The target, an SRPBCC family protein from bacteria, has this sequence: MRIRRRVSIEAAPETVWDVITDLRRASEWAPGFDDYPFISPDWPQQGSKATWRYHAGPLSFDFDLTITESLRGEALQITNRSLFGQGLEVYSFTNSGGITTVWYDGSDQPNEARLIEMMDRTMAGLKTYCERRAKEGSA

The starting binder, a nanobody, has this one: QVQLQESGGGLVQPGGSLRLSCAASGSISSSDVVGWYRQAPGKQREPVAISGAFGITRYAEPVKGRFTISRDNAQNKVYLQMNSLKPEDTAVYYCWLVDAGTFEASWGQGTQVTVSS

Predicted starting complex, target first:
């Protein structure tokens, strides 16, 4: 399944990109993204790697992430591998009039309508978080 | 919401075999992750076997070479073939499924396996 989403955020594209790639703080805007047993020292450079550990009750599942394109404020491309298979996630960023549009394109995703709902909540959290951070920085 | 029901447990002598079945109330996608946990009296649940996407399987060290997980997605069933059973395999065995789209977990009620002379 291929999932395409966009969100408009009143923040600089570099701010949005930095929020997305700061894995240690991901849970501040995306609940459930709070366990990263490995983040390579060169994250988020191209070729860098991280592991996200998802907890489903007593079960845990590792998602191995590799950045395949990293242009701050412009582009971010990540492959993931897990027991659920592998996928490709592509982020692109455009800015006009102080509004950044983030375009997300996820391929090889599981065929589940509820994943779309989860992505919408995650994108809304990203918007709120980035806009708050931009306001605090301008004050 | 997927409901899971295990069957096939029972009493068996050391060295014997059992085949556990797990019936799901809904469709199992080829991308879903399914598996078995077990819990012996007074112990925490421990993983036994996992079947991931595209035929990936993993086994806990104590059961490698003796247990085989399989799945029949067309019939919405998961199996655990348990050979060369030992007294330390005595436990309640639980089937579980994690939905690939939502990552929500479902658990069965468990089936007792007892390995005793």
């Amino acid at each position: 399944m291929r999932i395409r989403r966009r969100v408009s955020i009143e923040a600089a594209p570099e701010t949005v990109w930095d929020v997305i790639t700061d894995l240690r703080r991901a849970s501040e805007w995306a609940p459930g993204f709070d366990d990263y047993p490995f983040i390579s020292p060169d994250w988020p450079q191209q070729g860098s790697k991280a592991t996200w550990r998802y907890h489903a009750g007593p079960l845990s599942f590792d998602f191995d992430l590799t950045i395949t394109e990293s242009l701050r404020g412009e582009a971010l491309q990540i492959t993931n591998r897990s027991l659920f298979g592998q996928g490709l996630e592509v982020y692109s960023f455009t800015n006009s009039g102080g509004i950044t549009t983030v375009w997300y394109d996820g391929s090889d995703q599981p065929n589940e309508a509820r994943l779309i709902e989860m992505m919408d909540r995650t994108m809304a959290g990203l918007k709120t978080y980035c806009e708050r951070r931009a306001k605090e920085g301008s004050a | 919401q997927v409901q899971l029901q295990e069957s096939g447990g029972g009493l068996v002598q050391p060295g014997g075999s059992l085949r556990l079945s797990c019936a799901a109330s809904g469709s199992i996608s080829s991308s879903d992750v399914v598996g078995w946990y077990r819990q012996a009296p007074g112990k925490q649940r421990e993983p036994v076997a996992i079947s991931g996407a595209f035929g990936i399987t993993r086994y806990a060290e104590p059961v490698k070479g003796r247990f085989t997980i399989s799945r029949d997605n067309a019939q919405n069933k998961v199996y655990l073939q348990m050979n060369s059973l030992k007294p330390e395999d005595t436990a309640v065995y639980y089937c579980w499924l994690v939905d690939a789209g939502t990552f929500e977990a479902s658990w069965g009620q468990g089936t007792q396996v007892t390995v005793s002379s």

The site is largely hydrophobic. Target strands supply W52, Y54, L59, F61, F63 and R81, loops add P58, L83, F84, G85 and P110, and helical residues R114, L115 and M118 complete the surface. The binder meets it with its three CDR loops and a little framework. Numbering is sequential along each chain, not by an antibody scheme. All structures and outcomes here come from a prediction model, and real binding may differ. Each step mutates the baseline, the best design up to that point.

We begin with V33I, A53V and G101I. In CDR1, V33 rests against target F61, L83 and F84. In CDR2, A53 shares a backbone hydrogen bond with target L83 and leans on F84, while G101 in CDR3 grazes target P110, E112 and L115. From what the model says, the set likely diminishes binding, so it is dropped. The complex cannot be placed reliably. Each mutation adds bulk, so crowding is plausible, but none can be singled out.

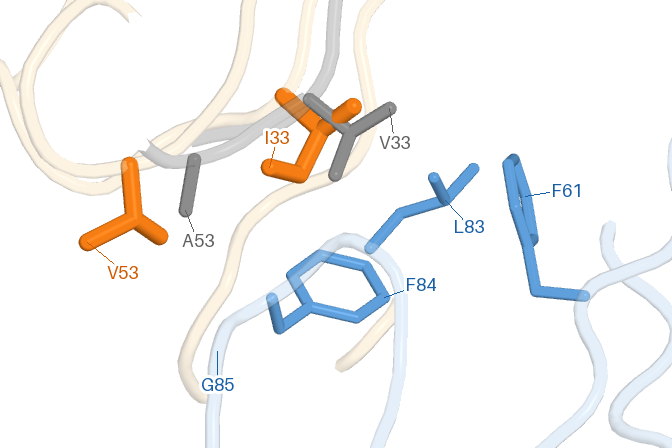
V33I and A53V are shown near target F61, L83, F84 and G85, with old side chains gray, new ones orange and target residues blue. In every panel, a dashed line is a polar contact in that particular model; the text counts only contacts that most of the models share.

Next comes D99F in CDR3, where the aspartate only brushes target F84. If the binder undergoes this mutation, the complex is predicted to form more readily, and F99 enters the baseline. The ring makes just light contact with target F84 and N111. Elsewhere, binder T102 gains target L115 and binder V33 loses F61. Direct contacts explain little, though a nonpolar residue may suit these oily surroundings better than a charge.

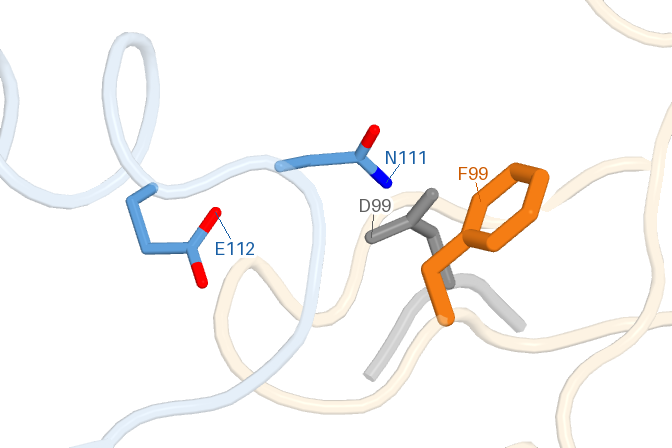
D99F is shown beside target N111 and E112.

S31N changes a CDR1 serine that skims target F84. When you put it into the binder, predicted affinity holds about level, and the baseline keeps S31. The longer asparagine hydrogen-bonds to the F84 backbone and lies against target P110. Binder A100 settles onto F84, while binder R58 loses target L83. An added hydrogen bond need not pay, since its partners give up water to form it.

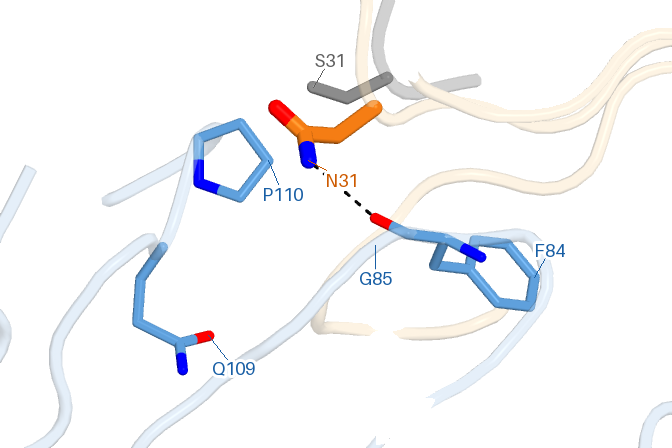
S31N is shown with target F84, G85, Q109 and P110.

The following step combines S31G, I56R and E104Y. S31 and CDR2's I56 lightly touch target F84 and L83 respectively, and CDR3's E104 forms a salt bridge with target R114. This variant may well bind far less tightly than the baseline, by the model's estimate, and is set aside. G31 still skims F84, R56 brushes target S82 through G85, and Y104 only grazes target Y54. Binder R45 and F103 gain target P58 and M118 respectively. The lost salt bridge is a natural suspect, although the other mutations could contribute.

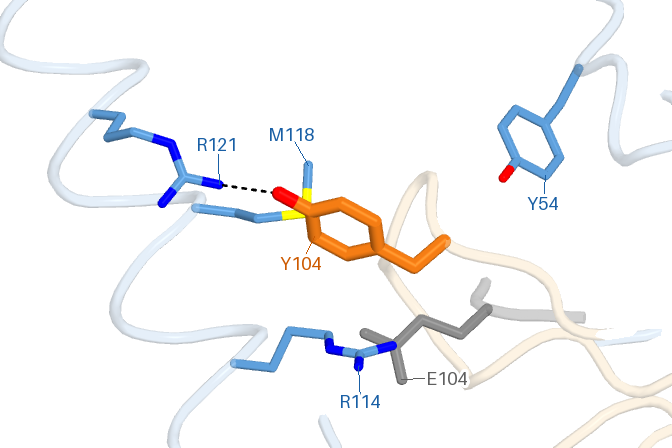
E104Y is shown with target Y54, R114, M118 and R121.

Now take I50V, G101S and T102I. CDR2's I50 sits against target L83, G101 is loosely near target Q109 and L115, and T102 presses on target R114 and L115. If these go ahead, the baseline is predicted to be much the better binder, so it stays. V50 loosens from L83 and I102 has no lasting contact, although S101 meets L115 and binder R45 reaches target P58. Losing T102's hold on the helix may matter, but this step does not isolate it.

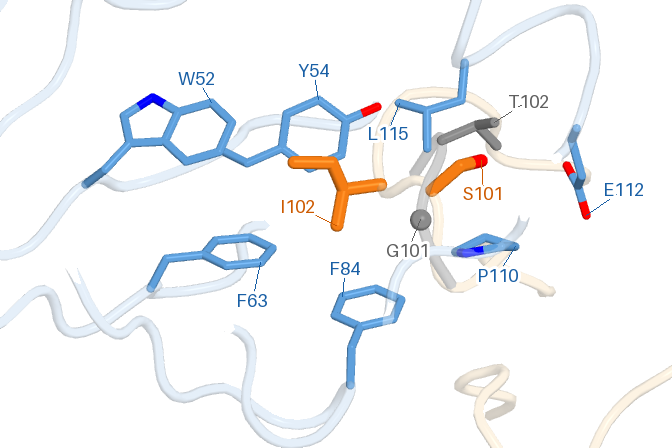
T102I and G101S are shown with target W52, Y54, F63, F84, P110, E112 and L115, the old binder laid onto the new pose.

G52Y replaces a CDR2 glycine that just reaches target L83. Should the binder carry it, predicted affinity falls steeply, and glycine is retained. The model finds no dependable arrangement of the complex. There is probably too little room for a ring here, right beside binder A53 and its backbone bond to L83.

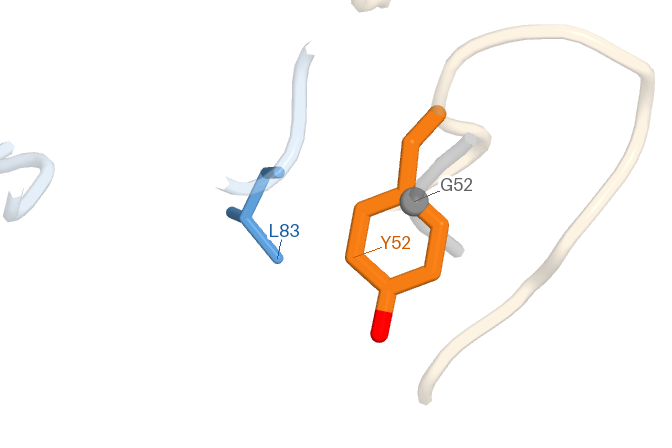
G52Y is shown next to target L83.

S29N, S31N and A53L come together. The two CDR1 serines brush target P110 and F84 respectively, and A53 bonds to L83 while resting on F84. From what the model says, this combination likely diminishes binding greatly, and it is discarded. No trustworthy pose emerges. S31N was tolerated alone, which points toward the other two. Leucine may be too large where the backbones meet, though that remains an inference.

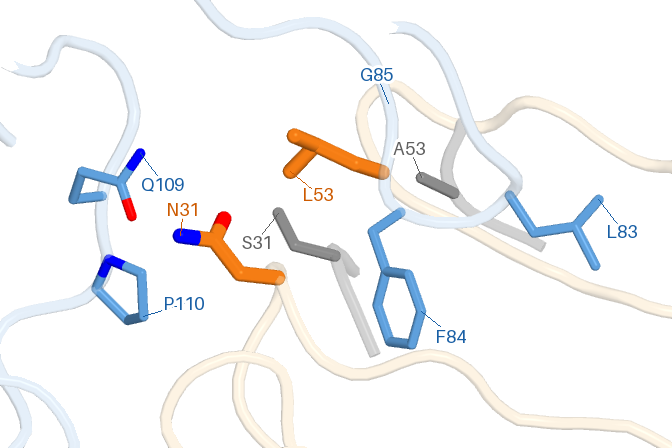
A53L and S31N are shown with target L83, F84, G85, Q109 and P110.

S29A removes the hydroxyl from the serine that grazes target P110. With this mutation, the complex is expected to form about as readily, and the baseline is unchanged. A29 makes no persistent contact, suggesting that the serine contributes little at this edge of the site.

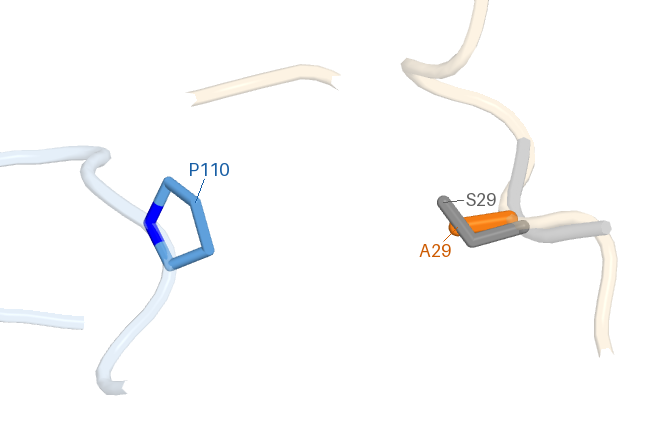
S29A is shown near target P110.

A100E, G101A and F103I all lie in CDR3. A100 lightly touches target F84 and P110, and G101 skims Q109 and L115. F103 nestles among target W52, Y54, F63 and F84, with a backbone hydrogen bond to Y54. When you put all three into the binder, predicted affinity drops sharply, so none is kept. The pose becomes uncertain. A charge near F84, lost glycine flexibility or a poorly fitting isoleucine could each be responsible.

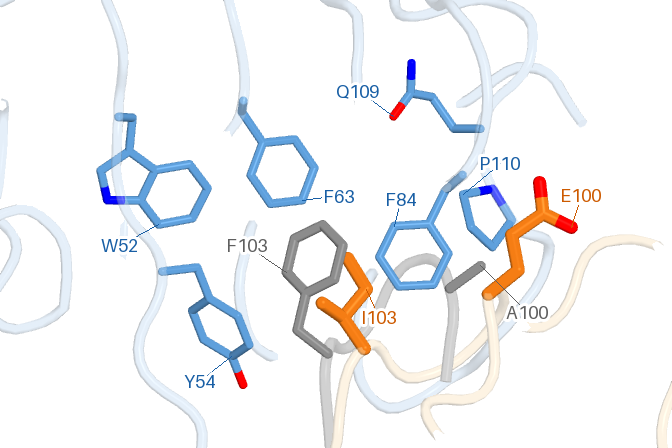
F103I and A100E are shown with target W52, Y54, F63, F84, Q109 and P110.

F99N revisits the phenylalanine that brushes target F84 and N111. Taken alone, this variant may well bind less tightly in the model, and F99 stays. N99 grazes target F84 and E112, and binder R58 loses target L83. Both aspartate and neutral asparagine trail phenylalanine, so size or hydrophobicity probably matters beyond charge alone, perhaps by shaping the loop.

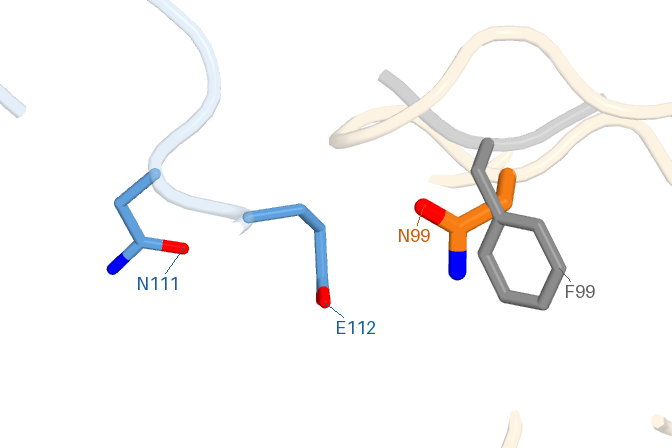
F99N is shown beside target N111 and E112.

F103L changes the residue enclosed by target W52, Y54, F63 and F84. If it goes ahead, the baseline is predicted to be outperformed by a wide margin, and L103 is carried forward. Leucine keeps the same neighbours and the backbone bond to Y54, while binder R45 gains target P58. Such similar contacts do not explain so large a gain. A smaller, more flexible side chain may simply fit this aromatic pocket with less strain.

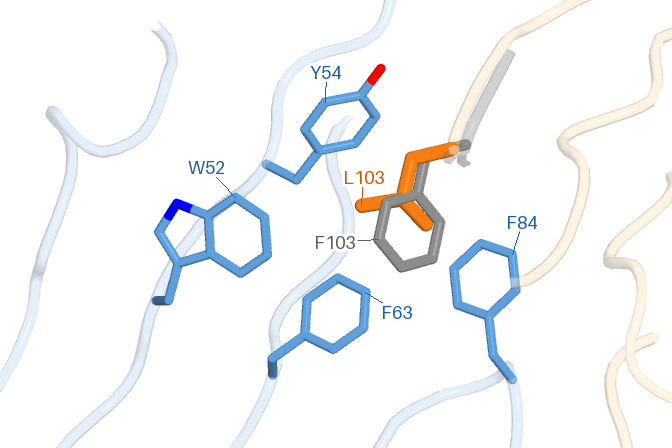
F103L is shown among target W52, Y54, F63 and F84.

G101H puts a ring on the glycine that skims target Q109 and L115. Should the binder carry it, its computed affinity falls, so G101 remains. Histidine does make fuller contact, with target Q109, P110 and L115. More contact is not always better, and the loop may need a backbone shape that glycine adopts most easily.

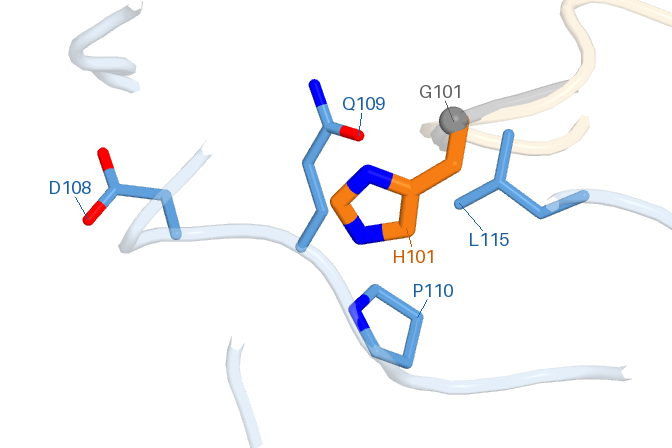
G101H is shown with target D108, Q109, P110 and L115.

S31N returns, now alongside L103, with the serine still grazing target F84. From what the model says, it likely has little effect on binding, and it is not adopted. N31 again bonds to the F84 backbone, and binder A100 again closes onto F84. The bond recurs, but seems to bring no net benefit alone.

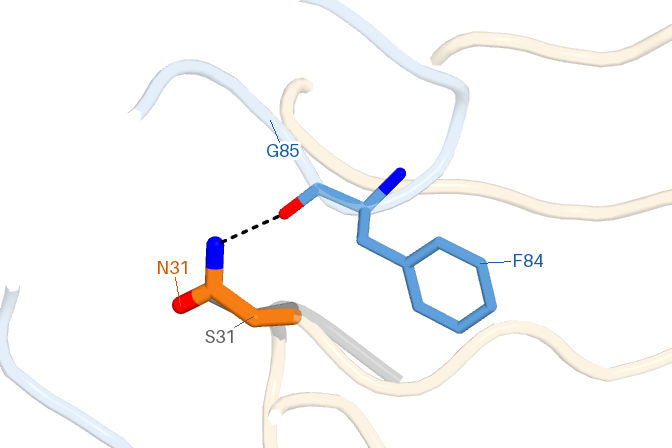
S31N is shown with target F84 and G85.

G52A adds a methyl group where glycine lightly meets target L83. If the binder undergoes it, the complex is predicted to form about as readily, and the baseline stands. A52 fits against L83 and binder A100 against target F84, while binder R45 loses target P58. There is apparently room for a methyl, though not for tyrosine.

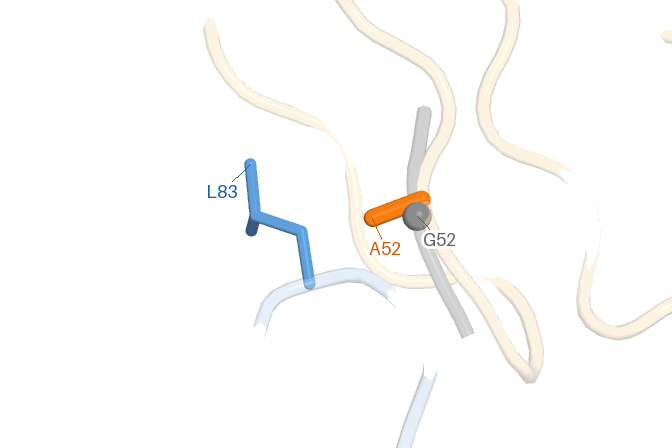
G52A is shown next to target L83.

I50V trims an isoleucine that, in this baseline, only brushes target L83. When you put it into the binder, expected affinity holds roughly steady, and I50 is kept. Valine touches L83 just as lightly. This hints that the earlier loss with I50V, G101S and T102I arose in CDR3, although the baseline has since changed.

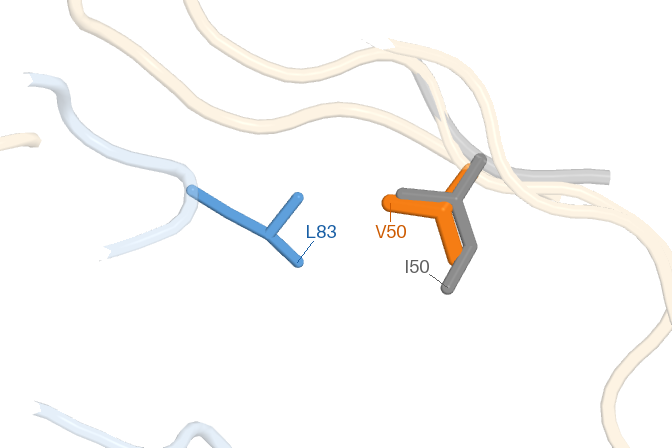
I50V is shown near target L83.

Another step joins S31N, G52A and F54E. S31 and G52 graze target F84 and L83 respectively, and CDR2's F54 lies over target G85. This variant may well bind more tightly, according to the model, and all three mutations enter the baseline. N31 bonds to the F84 backbone, A52 rests on L83, and E54 forms a salt bridge with target R81. Binder V33 regains target F61, and A100 firms up against F84. Since the first two mutations were neutral separately, the new charge pair is the likeliest contributor, but F54E is never tried alone and they may cooperate.

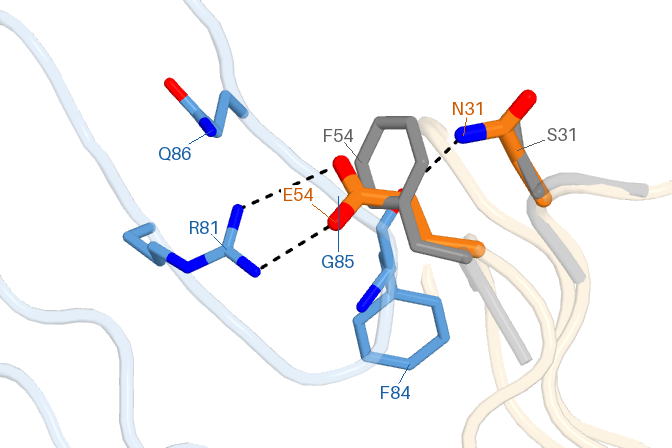
F54E and S31N are shown with target R81, F84, G85 and Q86.

A52F enlarges the alanine resting on target L83. If it goes ahead, the baseline is predicted to be by far the better binder, so A52 stays. F52 still contacts L83, but binder E54 loses its salt bridge to target R81 and framework W107 loses target L59. The ring seems to push the binder out of position, consistent with the crowding inferred for tyrosine.

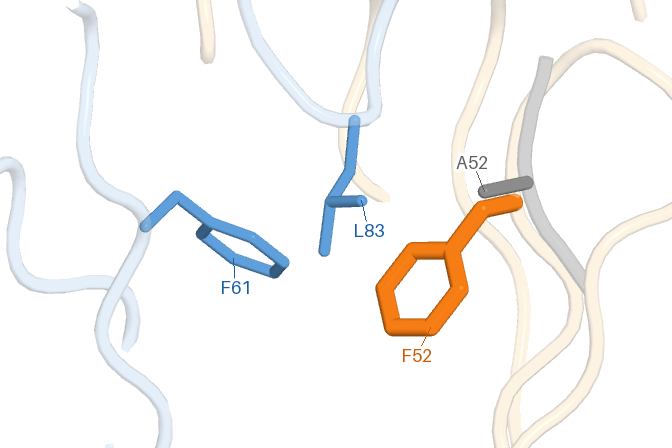
A52F is shown with target F61 and L83.

The best design overall carries S31N, G52A, F54E, D99F and F103L. It has a confidently modelled interface and is predicted to bind far better than the start. Its sequence is: QVQLQESGGGLVQPGGSLRLSCAASGSISSNDVVGWYRQAPGKQREPVAISAAEGITRYAEPVKGRFTISRDNAQNKVYLQMNSLKPEDTAVYYCWLVFAGTLEASWGQGTQVTVSS

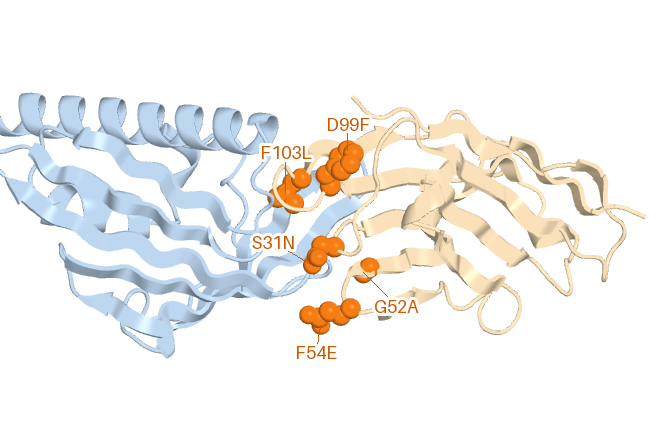
The whole final complex is shown with the target pale blue, the binder pale orange and side chains that differ from the start as orange spheres.

For this target, the predictions favor a hydrophobic core that fits without crowding. Binder position 103 does best with leucine in the pocket of target W52, Y54, F63 and F84, keeping its backbone bond to Y54. Binder V33, W96, V98, A100 and W107 cover the nonpolar patch of target P58, L59, F61, L83 and F84. Binder position 99 prefers phenylalanine to small polar residues, despite its light contact.

Around that core, the favored design pairs binder E54 with target R81 and binder E104 with target R114, and rests T102 against the helix. Binder N31 and A53 hydrogen-bond to the backbone of the target's L83–F84 loop, though N31 brings no predicted gain alone. Binder positions 29 and 50 tolerate modest trimming. Keep binder position 52 to glycine or alanine, avoiding aromatic rings, and leave 101 as glycine. Be wary too of enlarging A53 or replacing T102 or E104, although the evidence there comes only from combined mutations.